# Substitutions in an antibody Fv against a Bacteroidota acylphosphatase

The binder covered a surface of the acylphosphatase from a Bacteroidota bacterium that spanned helix, strand and loop residues, where basic side chains lay among aliphatic and aromatic ones. All structures and outcomes reported here were computed with a structural model and, although plausible, have not been tested by experiment.

Target sequence: MSNNIEKKHVKIIVSGKVQGVGFRYQTYQEAIKLGIFGYVKNQLDRTVLIEVEGDAYKVDIFIEWCKHGTSFSRVDNIKIVDLPIENLDKFVIR

Starting Fv: VH: EVQLVESGGGLVQPGGSLRLSCAASEINFSDYEYRWVRQAPGKGLEWVSDIEDRGKTYYADSVKGRFSISRDNSKNTMYLQMSDLRAEDTAVYYCARVPLIPPYGKDVWGQGTTVTVSS VL: DIQMTQSPASLSASVGDRVTISCQASQDVGSDLNWYQHKPGRAPKLLIFDANFLQTGVPSRFSGSGSGTHFTLTISSLQPEDIATYYCLQTIDPPYTFGGGTKVEIK

Co-folded model of the target and the binder:
């Protein structure tokens, strides 16, 4: 068992059929469920940008969720970049 | 209910400076992103600047390097510091809350404050 | 930067007419497009967000459609209080840009 109180903050870039399919709203709902913070937005290059921060194991669960996509989306690839801890306190859709 | 009130407009000479304020009556001011939009006489709406809740800023090309948006969460106030003002900056300046999706809160705008740049 | 072109620049229609306003983006903006109504002496008012969602409190005669580079705002039955200038705004990538506006008048 891991007593993981360590925080993790990442930027996730999601490629695929991920815009206009409800993916941002489902991302918001998943983040609220897990109790992690940040934002999700569409990007001009048709990707979805996600920043999340929280307990490391919750962020890892969230990353795994992103890889599978949703019933109306298709996730082809994700790119993850570690970020410094900022102590974020809410999750929004931009 | 939420209100935004602009102030600080007026007459200023070319090359001068002016600071606009946007005071909010919101309980959760620090949670929101804010925006300046302007309308020059006889022209359409022009987006000027946004500020995120965490302080990241964005500017229209026409004002980059001359205007600076900022916020003071302890005073529930957003600012637009305008420098090197030009005749084309003459406009009504509106502040607004940036819409977030979802959930969508009320659409909130100030009444506008007029900036006139003239010798 | 993304240019937004509205058409027509102005129109006149009778009360009860169906009015359609177009907005063309120079690049694919997906569904990240808002519509605003602006009356002289008043603040702008959000009508439609994310291309086709009606803002709370906006009459159901307003609707939006489109994605990518071509968008429309439709007023199904024009009312006297709909006299205004209408603007699209792309919200996908800063600098955010308004269209040039469409002025709607009653005949």

Binder residues carry the prefix H: (heavy chain) or L: (light chain), and target residues have none. Numbering is sequential along each chain and follows no antibody scheme.

In the starting design, H:Glu33, H:Glu52 and H:Asp53 formed salt bridges with Arg94, and H:Asp53 also paired with Lys90. On the light chain, L:Asp32 and L:Asp50 paired with Arg24 and L:Asp28 with Arg46, while L:Ile2, L:Ile92 and L:Asp93 gathered around Leu44. Each candidate was made from, and compared with, the best design so far, called the parent.

(1) The substitutions H:P102L and L:D32H were together predicted to be neutral, and the parent was kept. In CDR-H3, H:Pro102 had only grazed Tyr25, Tyr28 and Ile93, whereas leucine lay against them and formed a backbone-to-backbone hydrogen bond with Ile93. In CDR-L1, histidine kept the hydrogen bond to Asn42 but gave up the salt bridge to Arg24. The bridges from L:Asp50 to Arg24 and H:Glu33 to Arg94 also disappeared, so lost charge pairing may have offset better packing.

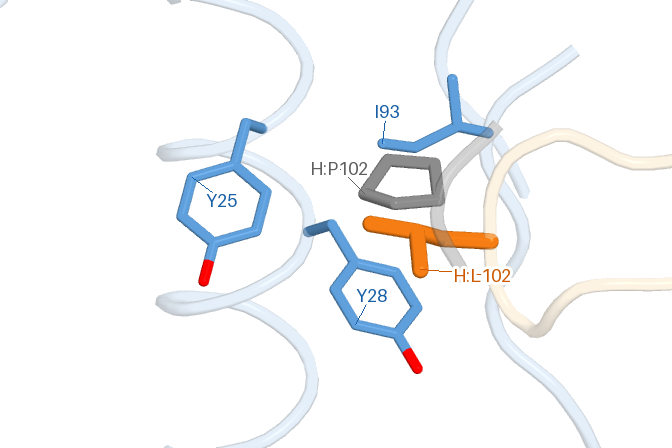
H:P102L beside Tyr25, Tyr28 and Ile93, with the old side chain in gray, the new one in orange and target residues in blue. In every panel, a dashed line is a polar contact in that particular model; the text counts only contacts that most of the models share.

(2) The calculation favored H:D31S with L:Q27M, and this candidate became the parent. Serine in CDR-H1 rested against Lys90 as aspartate had. In CDR-L1, methionine settled onto Leu44, which glutamine had scarcely reached, and elsewhere H:Pro102 gained contact with Val92. A flexible nonpolar side chain suits a leucine neighbor, although neither substitution was tested alone.

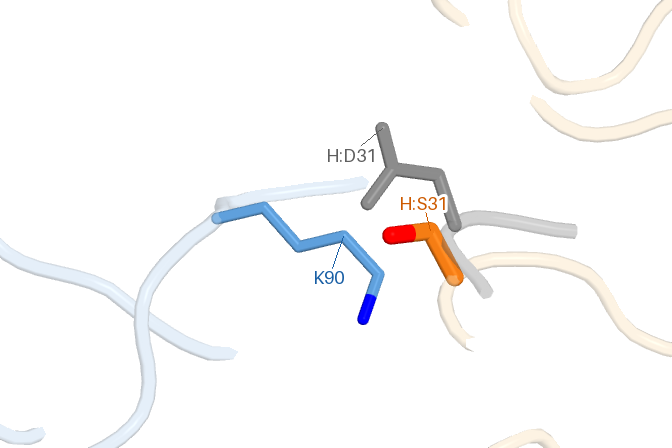
H:D31S beside target Lys90.

(3) H:R54P was strongly disfavored by the calculation and was dropped. In the parent, H:Arg54 of CDR-H2 formed salt bridges with Glu51 and Glu86 and lay against Leu88, despite the like charge of nearby Arg94. With proline, the model could not place the binder reliably. Proline removes the positive charge and may also have strained the loop.

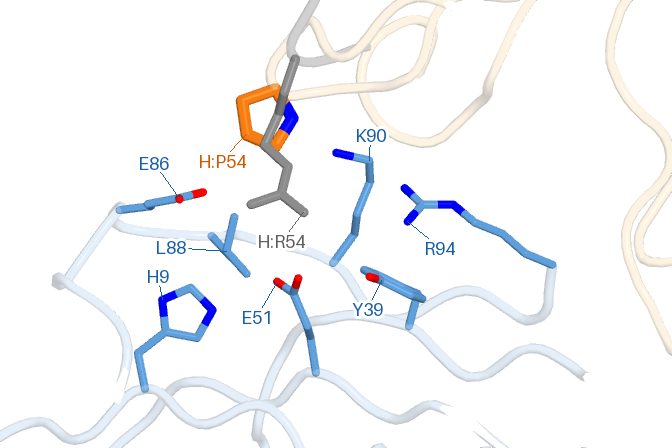
H:R54P with target residues including Glu51, Glu86, Leu88 and Arg94.

(4) Glycine at the same position, H:R54G, left the binder far less likely to bind, by the model, and the parent stood. No dependable binding arrangement emerged. Flexible glycine thus fared like rigid proline, which suggested that the main cost was losing the side chain that reached Glu51, Glu86 and Leu88.

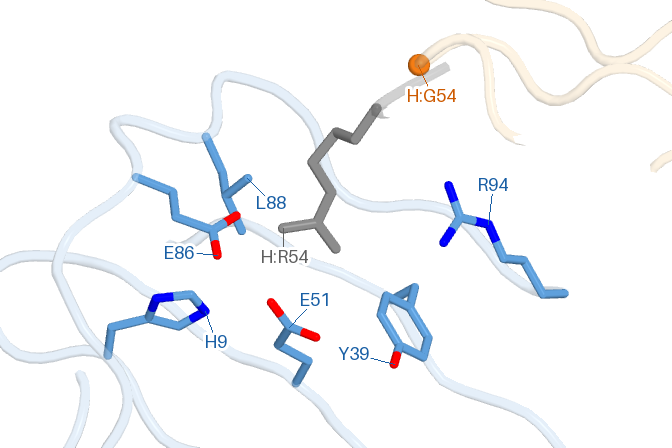
H:R54G with target residues including Glu51, Glu86 and Leu88.

(5) H:L100V was predicted to be damaging and was not adopted. H:Leu100 in CDR-H3 had leaned on Arg94, whereas the shorter valine touched Val92 instead. The backbone hydrogen bond between L:Ile92 and Lys41 was also lost. In this setting, the new contact apparently did not repay those losses.

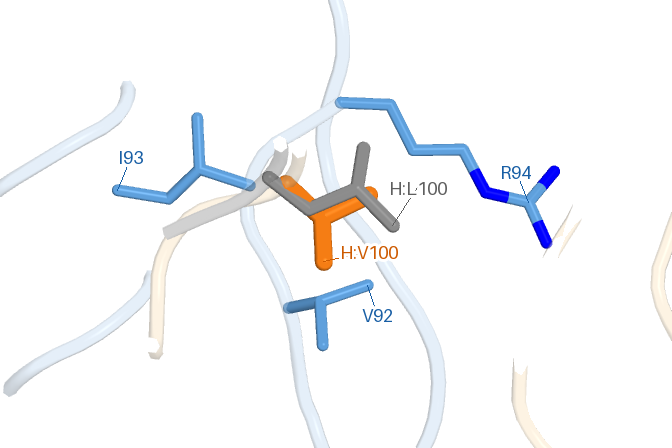
H:L100V beside target Val92, Ile93 and Arg94.

(6) H:P102W was predicted to be advantageous and was carried forward. Proline had contacted Tyr28 and Val92. Tryptophan lay against Tyr28 and Ile93, hydrogen-bonded to Tyr28 and paired its backbone with that of Ile93. Unlike proline, it has a backbone NH to donate and a broad aromatic ring, and both plausibly helped. H:Ile101 gained contact with Arg94 and H:Pro103 with Val92, while the H:Glu33 salt bridge, the H:Leu100 contact with Arg94 and the packing of L:Asp32 against Asn42 were lost.

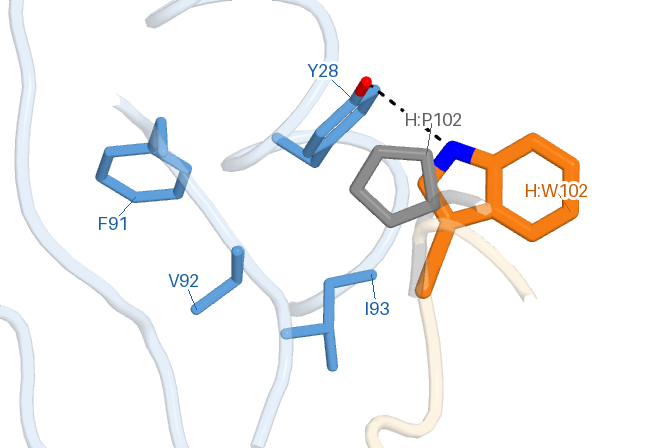
H:P102W beside target Tyr28, Phe91, Val92 and Ile93.

(7) A candidate combining H:L100V, L:D28N and L:F53V was more likely to bind, by the model, and replaced the parent. L:Asn28 exchanged the salt bridge with Arg46 for hydrogen bonds, including one through the backbone, while still resting against that residue. L:Phe53 in CDR-L2 had only brushed Tyr25, and valine there made no lasting contact. Elsewhere, H:Pro103 gained contact with Tyr28. H:Leu100 had already shifted from Arg94 to Val92, a contact that valine preserved, which may explain why the substitution disfavored in candidate 5 was now accommodated. The gain could not be assigned to any single change.

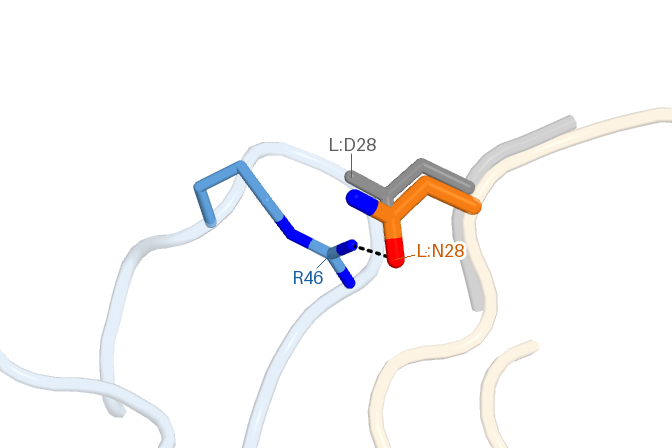
L:D28N beside target Arg46.

(8) Together, H:S31G, H:E52K and L:D93S were predicted to be severely damaging and were discarded. In the parent, H:Ser31 touched Lys90 and shared a backbone hydrogen bond with it, H:Glu52 paired with Arg94, and L:Asp93 in CDR-L3 lay against Leu44. The candidate could not be positioned with confidence. Repulsion between the new lysine in CDR-H2 and Arg94 was a plausible cause, but the other substitutions may have contributed.

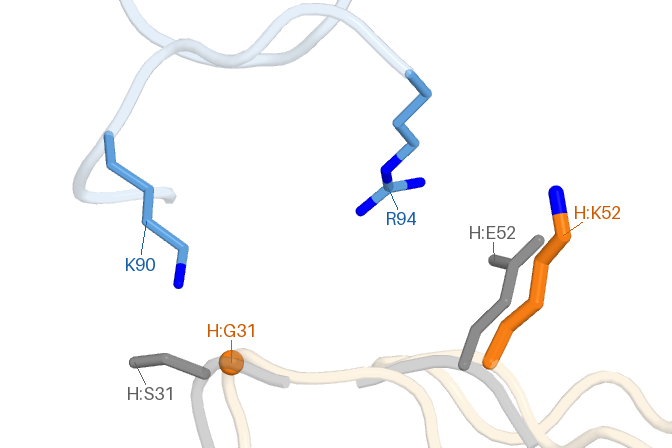
H:S31G and H:E52K beside target Lys90 and Arg94.

(9) The calculation heavily disfavored L:D50F, so the parent was retained. Phenylalanine in CDR-L2 still lay against Arg24 but could not reproduce the aspartate's salt bridge, and H:Ser31 lost its backbone hydrogen bond with Lys90. An aromatic ring appeared to be a poor replacement for a countercharge at this arginine.

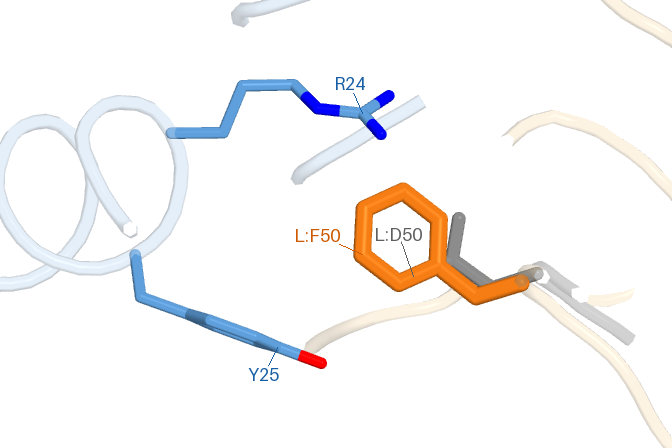
L:D50F beside target Arg24 and Tyr25.

(10) With H:R54Y, the candidate was much less likely to bind, by the model, and was set aside. Tyrosine preserved the contact with Leu88 but not the salt bridges to Glu51 and Glu86. This pointed to charge pairing, more than bulk, as the arginine's contribution.

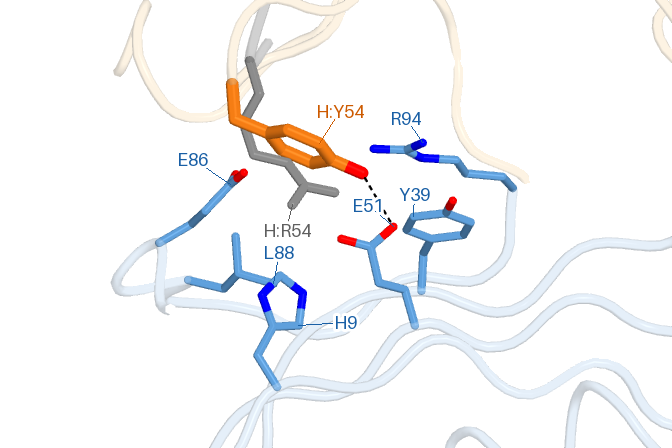
H:R54Y with target residues including Glu51, Glu86 and Leu88.

(11) The combination of H:R54K, H:I101Y and H:W102F was strongly disfavored by the calculation and went no further. Lysine, though positive, touched Leu88 without bridging to either glutamate, perhaps because it lacks the reach and broad guanidinium group of arginine. The new CDR-H3 residues kept their backbone pairing with Ile93, but H:Tyr101 lost the contact with Arg94 and H:Phe102 that with Tyr28. Each substitution removed an interaction, and their costs could not be separated.

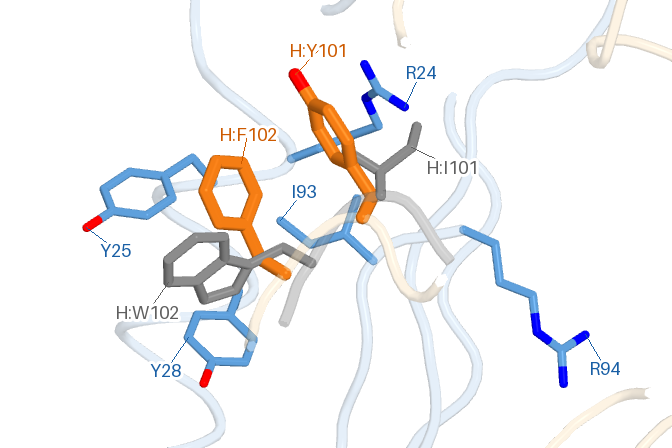
H:W102F and H:I101Y beside target Arg24, Tyr25, Tyr28, Ile93 and Arg94.

(12) H:P103V was predicted to be highly damaging, leaving the parent in place. Valine kept proline's contact with Tyr28 but not with Val92. H:Val100 also left Val92, H:Ile101 lost its backbone hydrogen bond with Ile93, and H:Ser31 no longer rested against Lys90. New contacts between L:Asp32 and Asn42 did not compensate. The proline ring probably held CDR-H3 in a shape that aligned its neighbors with the target.

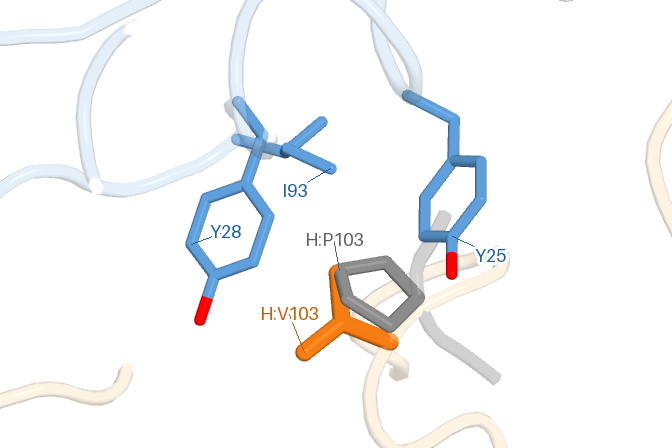
H:P103V beside target Tyr25, Tyr28 and Ile93, with the old binder laid onto the new pose.

(13) Pairing H:R54E with the reversion L:N28D made binding far less likely, by the model, and neither was kept. The binder had no reliable placement, so new contacts could not be read. Glutamate would face Glu51 and Glu86 with a like charge, consistent with the other results at this position. Giving up the hydrogen bonding of L:Asn28 to Arg46 may have added to the cost.

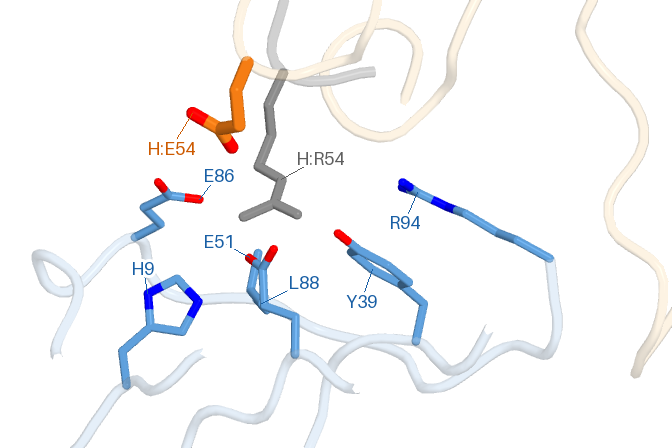
H:R54E with target residues including Glu51, Glu86, Leu88 and Arg94.

(14) L:I92S was sharply disfavored by the calculation and was rejected. In CDR-L3, isoleucine had stretched across Asn42, Gln43 and Leu44 and made a backbone hydrogen bond with Lys41. With serine, the position of the binder became uncertain. A small polar side chain presumably could not supply the packing that seated this loop.

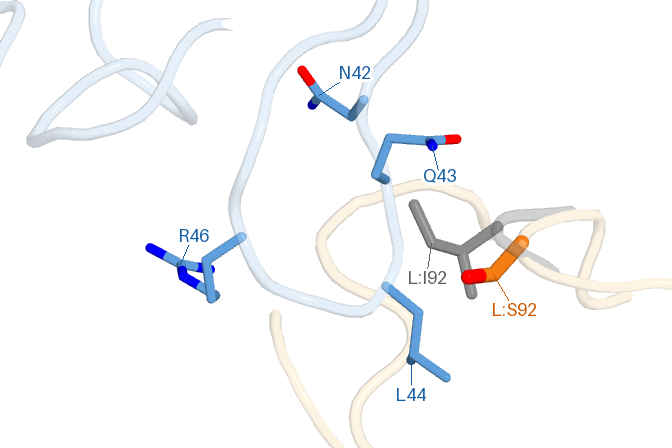
L:I92S beside target Asn42, Gln43, Leu44 and Arg46.

(15) H:I101L and L:M27I were jointly predicted to be damaging, and the parent remained. Leucine kept the packing and backbone bond with Ile93 but touched Tyr25 in place of Arg94. L:Ile27 still met Leu44, yet L:Ile2 lost its contact there and L:Asn28 no longer lay against Arg46. Both substitutions preserved nonpolar character, so shape seemed to matter at one or both sites.

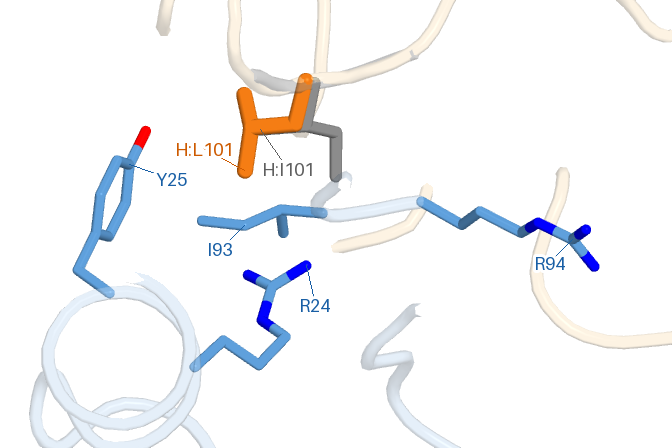
H:I101L beside target Arg24, Tyr25, Ile93 and Arg94.

(16) The calculation disfavored H:D53H, which was not carried forward. Aspartate in CDR-H2 had bridged to Lys90 and Arg94, whereas histidine rested on Leu88. The neighboring H:Arg54 touched Glu86 but lost its salt bridge to it. A largely uncharged ring probably could not sustain this network of alternating charges.

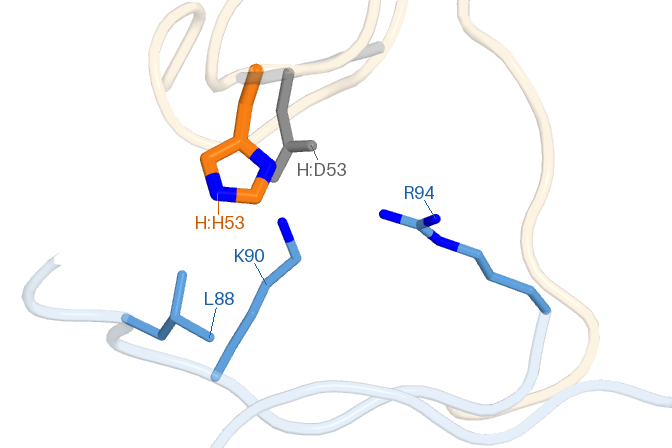
H:D53H beside target Leu88, Lys90 and Arg94.

The best design overall was candidate 7, which carried H:D31S, H:L100V, H:P102W, L:Q27M, L:D28N and L:F53V. The calculation strongly favored it over the starting design, and its interface was predicted with confidence.

Final Fv: VH: EVQLVESGGGLVQPGGSLRLSCAASEINFSSYEYRWVRQAPGKGLEWVSDIEDRGKTYYADSVKGRFSISRDNSKNTMYLQMSDLRAEDTAVYYCARVPVIWPYGKDVWGQGTTVTVSS VL: DIQMTQSPASLSASVGDRVTISCQASMNVGSDLNWYQHKPGRAPKLLIFDANVLQTGVPSRFSGSGSGTHFTLTISSLQPEDIATYYCLQTIDPPYTFGGGTKVEIK

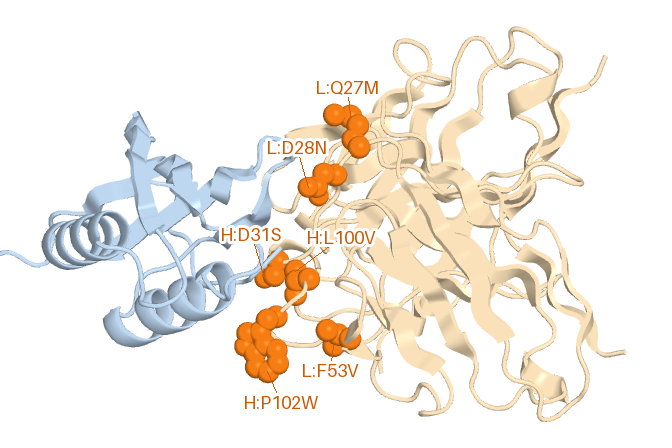
The final complex, with the target in pale blue, the binder in pale orange and side chains that differ from the start as orange spheres.

Against this target, the predictions favored charges matched to their local partners: H:Glu52 and H:Asp53 toward the Lys90 and Arg94 patch, L:Asp32 and L:Asp50 toward Arg24, and H:Arg54 toward Glu51 and Glu86. In CDR-H3, they favored H:Ile101 and H:Trp102 pairing with the backbone of Ile93, the large aromatic ring lying against Tyr25 and Tyr28, and H:Pro103 apparently holding the loop in shape. Around Leu44, they favored the nonpolar bulk of L:Ile92. Support for L:Met27 at Leu44, L:Asn28 at Arg46 and H:Ser31 at Lys90 came only from combined substitutions. The predictions argued against replacing H:Arg54 or H:Pro103, shrinking L:Ile92 to a polar residue, or trading a salt-bridging acid for an aromatic or basic side chain.